Minibinder variants against the 2'-5' RNA ligase of Sphingobium

Target sequence: MSLDAPPQPLAHRWFFALKPDAITARRTHAFAEQVLGERGLLPPEHHHVTLALTADFEREPPGLVAALLRAGDAVTAAPFDLLLDQLSGSARTVALRPAHAVPPLRDLQRRIVAAMTAQGITLRPDWSFSPHETLCYRKGAPFQRPVEGFRWAVDTFALVHSFVGRSRHETLRQWPLRPAEDPQGRLL

Starting binder: MSSEEISELAIELEDSIDAVEAAKAEMLRTGKYSEDIEEKLDELMDDHDALFDVIDELSEEQYKKYKKTLDKASKLIVEVYSDLYGV

The two are predicted to dock like this:
Amino acid sequence: MSLDAPPQPLAHRWFFALKPDAITARRTHAFAEQVLGERGLLPPEHHHVTLALTADFEREPPGLVAALLRAGDAVTAAPFDLLLDQLSGSARTVALRPAHAVPPLRDLQRRIVAAMTAQGITLRPDWSFSPHETLCYRKGAPFQRPVEGFRWAVDTFALVHSFVGRSRHETLRQWPLRPAEDPQGRLL
Amino acid sequence: MSSEEISELAIELEDSIDAVEAAKAEMLRTGKYSEDIEEKLDELMDDHDALFDVIDELSEEQYKKYKKTLDKASKLIVEVYSDLYGV
Repeated sequence: MSLDAPPQPLAHRWFFALKPDAITARRTHAFAEQVLGERGLLPPEHHHVTLALTADFEREPPGLVAALLRAGDAVTAAPFDLLLDQLSGSARTVALRPAHAVPPLRDLQRRIVAAMTAQGITLRPDWSFSPHETLCYRKGAPFQRPVEGFRWAVDTFALVHSFVGRSRHETLRQWPLRPAEDPQGRLL
Repeated sequence: MSSEEISELAIELEDSIDAVEAAKAEMLRTGKYSEDIEEKLDELMDDHDALFDVIDELSEEQYKKYKKTLDKASKLIVEVYSDLYGV
């Protein structure tokens, strides 16, 4: 007897991410065409930088989405610029990365992880934060080199539900990043 | 590279496309991972790259002939790889 219910995703995965605006995404895709050729590139609407993610679950755990939403609600951070100016290849990917440390990005990522931990959410094992925007999947030798790149005006982050095996992402919520409040209680 | 050698690369690529498409359809039908999807996907990437790497050696006529297969493979690789393994 089959132990499976009727067809459903192979797994459920949730992640917090930065998403480029549409203009930046399209310009980045055009750059990828120039540098990598007509190789199968990720479409602009799939571009993102993953900040943190859950394990894969065969079934959606009760209460997990509510906990993830509470985690996102608890995160406060100021907007910042993110310059992705290094092109890097690994064995299976080519991606853009920041060539230099981006302290506000690391701070945002740490706040998200802390908020997830405070909600009792287990982060994906064996994954570590290495910010990147994947451009294509291909096999090849590793490389890295500087590029002019593109600057993201980071002013939101999102929670995404991935239906693994269905090629489907659903943005559950986006949160704005907010300017620091001045000592007089006004927004800066 | 001879026309026959290029044609063989294209045949291998079509076979790899068929294998991954079959595995994808089975996963959609059953809700379970295919036992060898990672290996099939690796083979598809290899076969795609083998034909893609000789793209500059193609005549305009050969390029038109094989462009559709290359595009199909590229879309399938992106769809399946990012869906299963992208983060």

All structures here are modelled, and every effect on binding comes from a calculation rather than an experiment.

1. The starting design is the current lead, and the first replacement is M27->R, in helix 1, where the methionine rests against target L10. Predicted binding is sharply reduced. The arginine only grazes target P9, L10, V164 and G165, and the binder shifts, with its Y33, M45 and D46 each losing a contact. A charged group probably suits this nonpolar patch poorly.

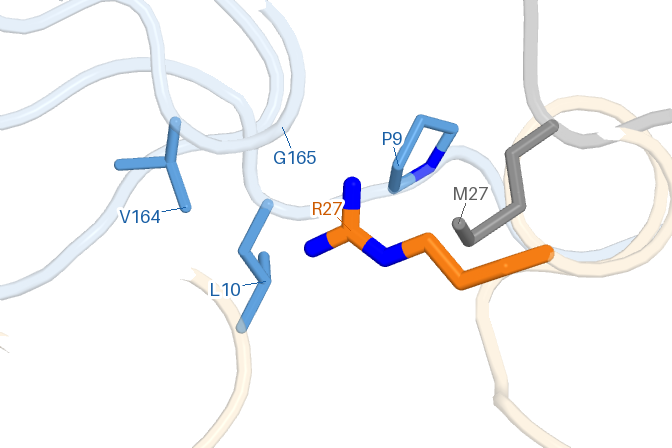
M27->R near target P9, L10, V164 and G165, with the old side chain gray, the new one orange and target residues blue. Throughout, dashed lines are the polar contacts of just the one model drawn; the discussion ignores those that don't recur across predictions.

2. V78->M and Y81->V both fall in helix 3, where the valine touches target G40, L41 and L42, and the tyrosine lies against target R92 and Y137. The modelled interface deteriorates badly. M78 reaches target H46 and Y137 instead, V81 keeps only Y137, and the binder moves, breaking the salt bridge from its K67 to target E38. Either the longer side chain or the missing ring could be responsible.

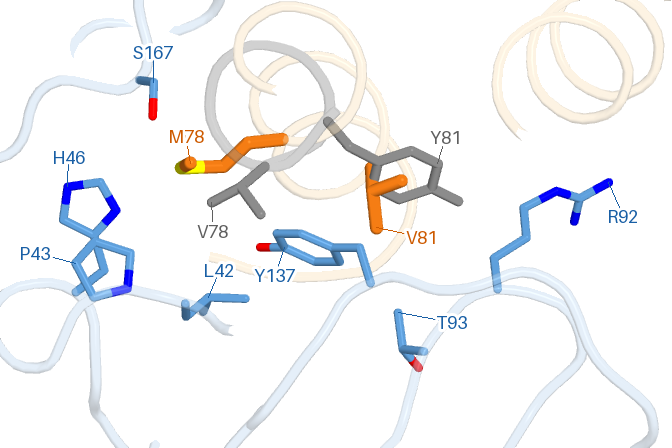
V78->M and Y81->V among target L42, H46, R92 and Y137.

3. D42->S alters a helix 2 residue that forms a salt bridge with target R92. It comes with D83->Y in helix 3, where the aspartate hydrogen-bonds to the backbone of target G165, R166 and S167 and to the serine's side chain. The variant ranks far lower, and no reliable bound arrangement emerges. A tyrosine is unlikely to reproduce that compact network, though the loss of D42 may contribute.

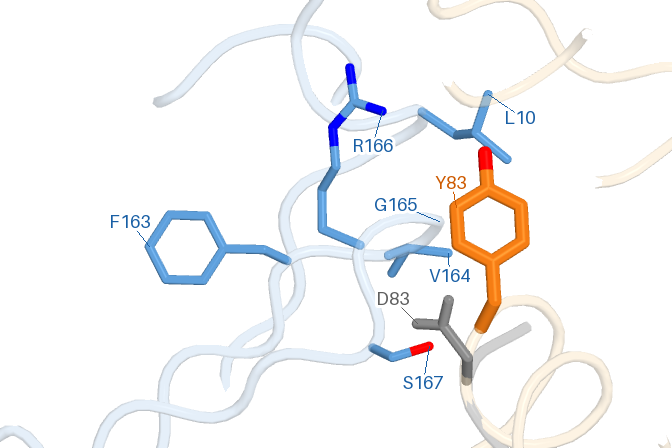
D83->Y, overlaid on the earlier pose, beside target G165, R166 and S167.

4. E79->K changes a helix 3 residue that just brushes target S167, while D83->E lengthens the aspartate bound to that same loop. The pair is predicted to destabilize the complex. K79 leans on S167, and E83 keeps its bonds to R166 and S167 but loses the one to G165. The extra methylene may misplace the carboxylate, although the lysine's effect cannot be separated.

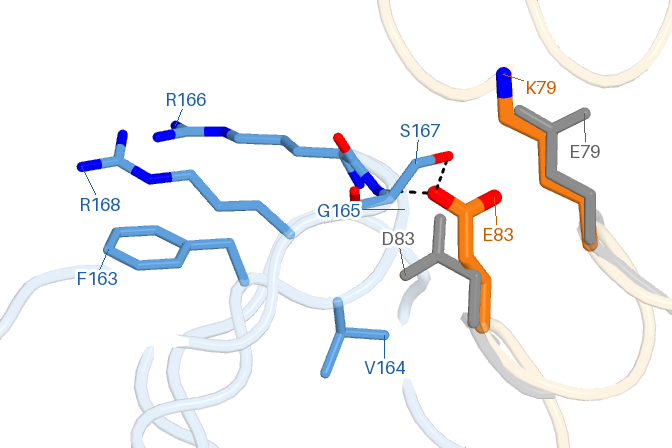
E79->K and D83->E beside target G165, R166 and S167.

5. Y33->F removes the hydroxyl from a loop residue that sits against target L10. Predicted binding is essentially unchanged, and the current lead stays. F33 makes no persistent contact, but binder L28 now meets L10, which may compensate.

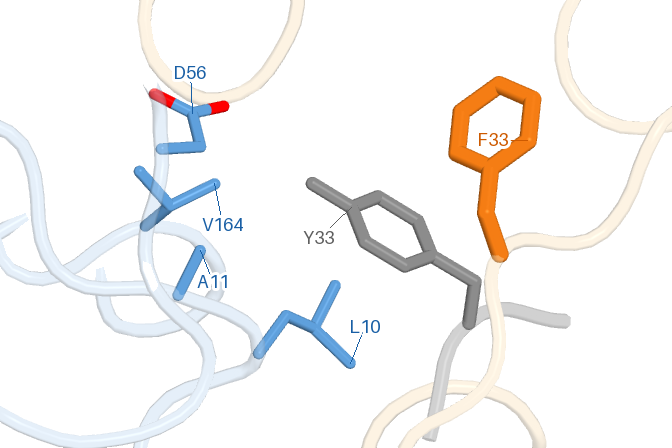
Y33->F near target L10, A11 and V164.

6. L84->Y comes near the end of helix 3, where the leucine's backbone hydrogen-bonds to target R13. This variant ranks about level with the current lead and is set aside. The ring settles against target L10, V164 and G165, while binder Y33 loses L10, and binder M45 and S82 lose target Y137. Gains and losses appear to cancel.

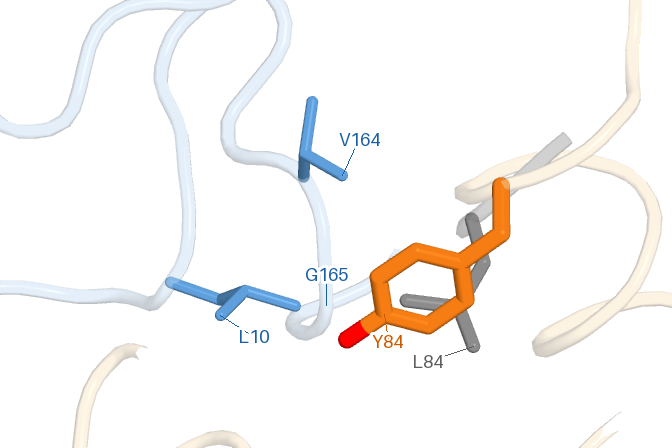
L84->Y with target L10, V164 and G165.

7. D83->L, on its own, replaces the aspartate bonded to target G165 through S167. The modelled interaction gets much weaker, with no dependable placement of the binder. Leucine is similar in shape, but its side chain cannot accept hydrogen bonds, so the carboxylate itself seems to anchor this loop. That could also account for variant 3.

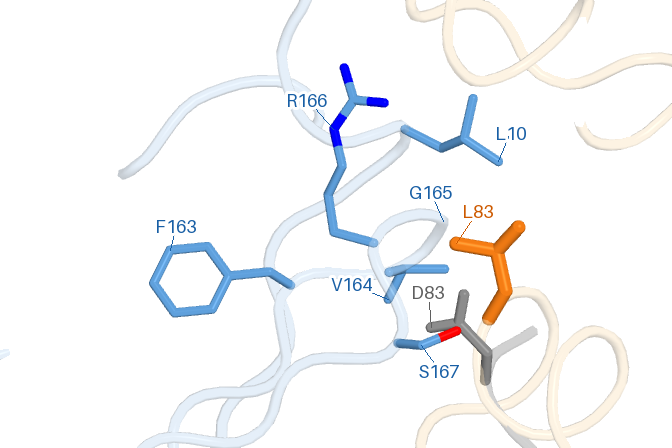
D83->L, overlaid on the earlier pose, beside target G165, R166 and S167.

8. S82->Y and L84->S sit close together in helix 3, where the serine touches target Y137 and the leucine's backbone bonds to target R13. The modelled interface holds about steady, and neither replacement is kept. Y82 reaches target L42, H46, H48, Y137 and H169, hydrogen-bonding to H169 and the H46 backbone, while S84 hardly meets R13. One replacement may be masking the other.

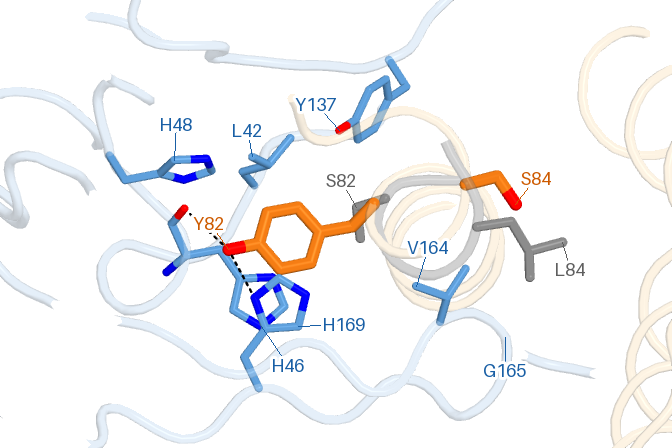
S82->Y and L84->S with target L42, H46, H48, Y137 and H169.

9. S74->L enlarges a helix 3 residue that skims target R39 and G40, and Y81->F takes the hydroxyl off the ring lying against target R92 and Y137. Predicted binding is greatly reduced. F81 retains both partners and adds T93. L74 now contacts G40, but binder V78 loses it, and the salt bridge from binder K67 to target E38 disappears. The leucine may crowd this loop, or the hydroxyl may matter, since both variants lacking Y81 fare poorly.

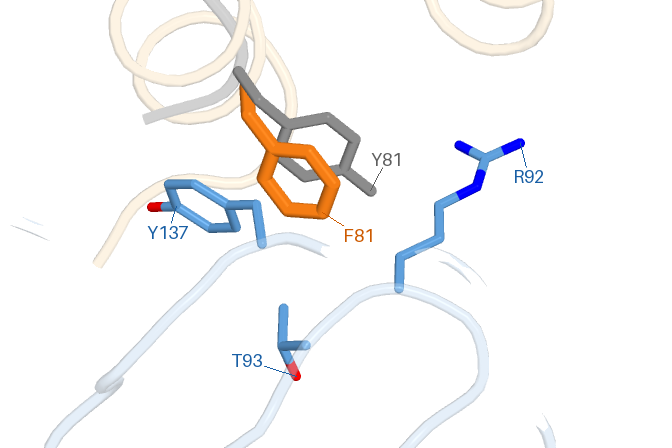
Y81->F beside target R92, T93 and Y137.

10. L28->R changes a helix 1 residue in glancing contact with target P7, G165 and R166, while D42->N neutralizes the partner of target R92. The ranking hardly moves, so the current lead stands. R28 hydrogen-bonds to the R166 backbone, and N42 still holds R92 through a hydrogen bond. The charge at binder position 42 looks dispensable, at least in this combination.

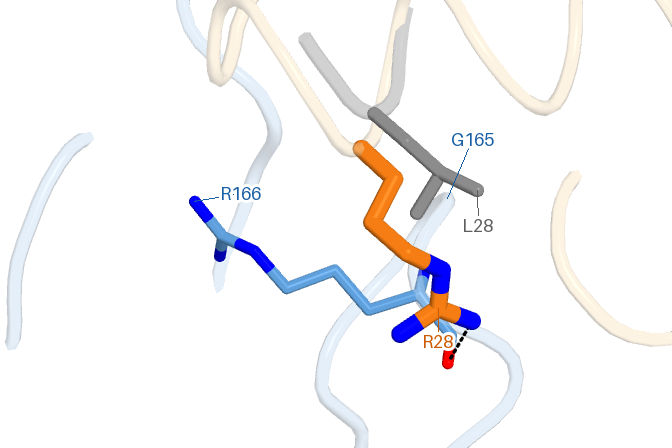
L28->R next to target G165 and R166.

11. Y33->D puts an acid in place of the ring against target L10, and D53->S shortens a helix 2 residue at the edge of target R39. Together they are predicted to destabilize the complex severely. Neither new residue keeps a lasting contact. Since phenylalanine is tolerated at 33, the trouble may be a charge in place of a ring, but lost attraction to R39 is also plausible.

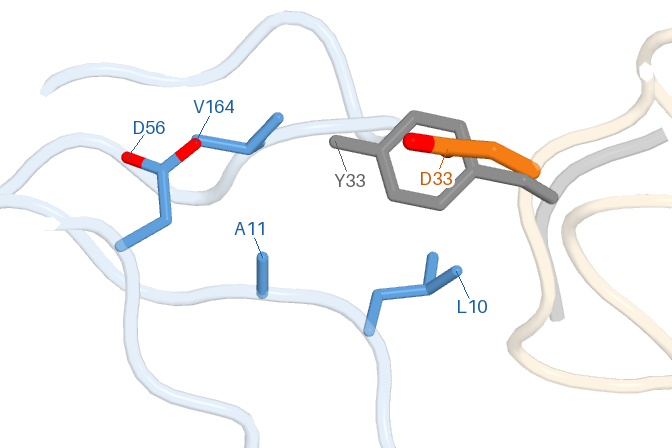
Y33->D near target L10, A11 and V164.

12. Y63->Q replaces a helix 3 tyrosine that has no regular partner on the target. The modelled interaction is about as strong as before, and the replacement is dropped. The glutamine finds no partner either, as expected for a position outside the interface.

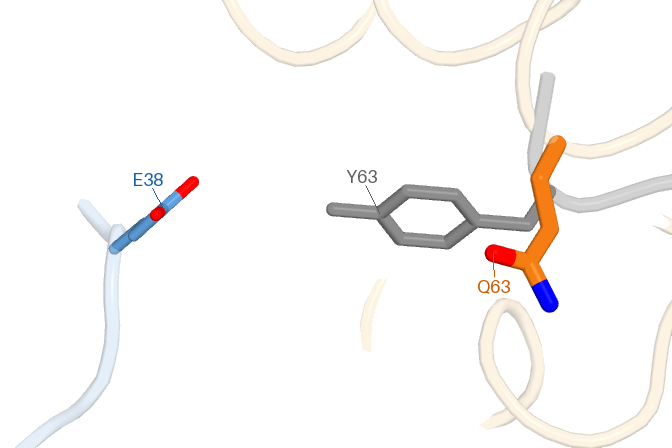
Y63->Q with target E38.

13. S82->Y now appears alone, replacing the small serine that touches target Y137. The modelled interface improves, and this variant becomes the current lead. The ring nestles among target L42, H46, H48, Y137 and H169, apparently filling a pocket that serine leaves open. The hydrogen bonds of variant 8 are absent, so the gain probably comes from packing. The comparison also suggests that L84->S cancelled the benefit there.

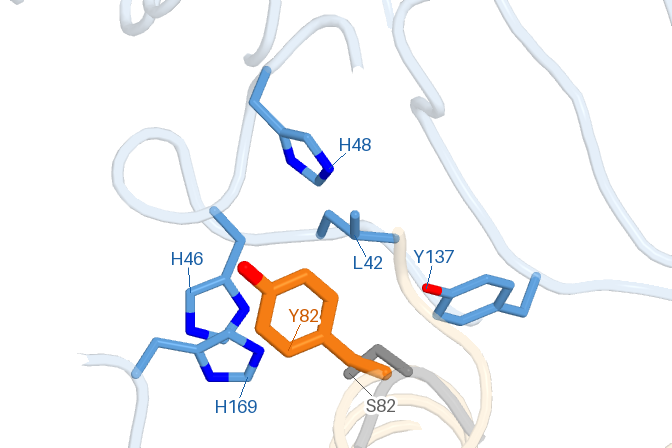
S82->Y among target L42, H46, H48, Y137 and H169.

14. With Y82 in place, M27->A trims the methionine resting on target L10. The variant falls far below the current lead in the ranking. Alanine scarcely reaches L10, and although binder L28 moves in, the binder's M45, D46 and Y82 each lose a contact. Taken with the arginine result, this suggests that position 27 needs both length and nonpolar character.

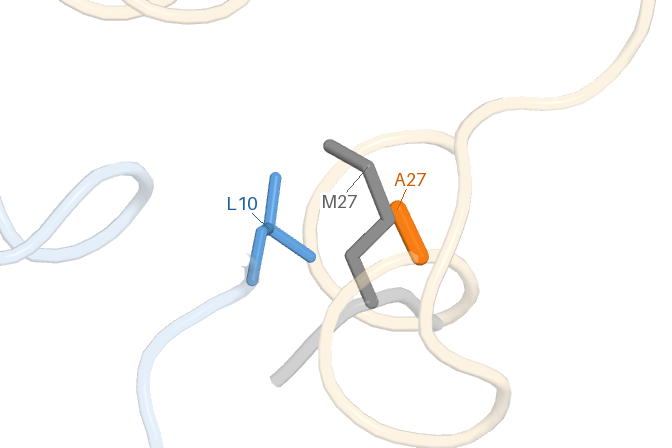
M27->A beside target L10.

15. K32->Y changes a loop lysine that only grazes target L10, and M45->F changes a helix 2 methionine lying against target R92, Y137, R138 and K139. Predicted binding is improved, and both are carried forward. Y32 lies along target P7, Q8 and P9, while binder G31 and Y33 gain backbone hydrogen bonds to target L10 and Q8. F45 keeps Y137, R138 and K139, though binder L84 and V87 let go of target R13. A ring against prolines may steady the backbone pairing, and phenylalanine offers a broad, rigid face, but neither replacement is tested alone.

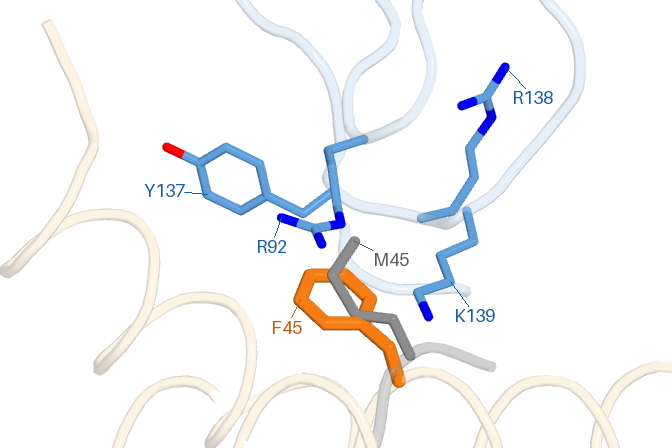
M45->F with target R92, Y137, R138 and K139.

The best design overall is variant 15, which carries K32->Y, M45->F and S82->Y. It ranks far higher than the start, and its interface is predicted with confidence.

Final binder: MSSEEISELAIELEDSIDAVEAAKAEMLRTGYYSEDIEEKLDELFDDHDALFDVIDELSEEQYKKYKKTLDKASKLIVEVYYDLYGV

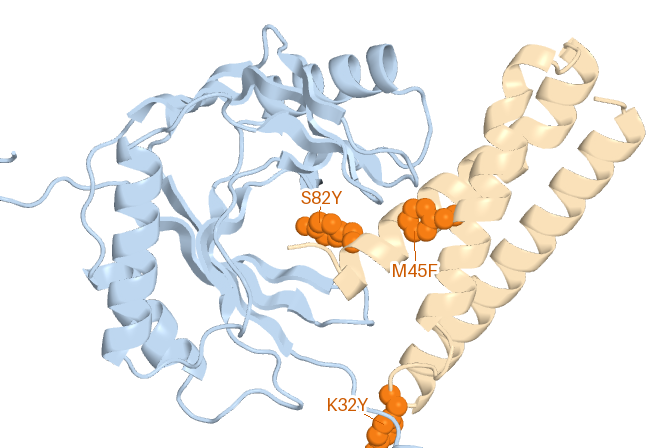
The final complex, with the target pale blue, the binder pale orange and the replaced side chains as orange spheres.

The predictions favor a binder with aspartate at 83 to hold the target's G165 to S167 loop, methionine at 27 against target L10, and tyrosine at 82 to fill the pocket beside target H46 and Y137. They also favor aromatic rings at 32 and 45, taken as a pair, along the target's P7 to P9 and Y137 to K139 stretches. The binder's D46, D49, D53 and K67 supply complementary charges for target K139, R39 and E38, though none is tested alone.

The clearest things to avoid are a nonpolar side chain at binder position 83 and arginine or alanine at 27. On the weaker evidence of paired replacements, the models also favor keeping aspartate over glutamate at 83, a ring at 33, and the binder's S74, V78, Y81 and a bulky residue at 84.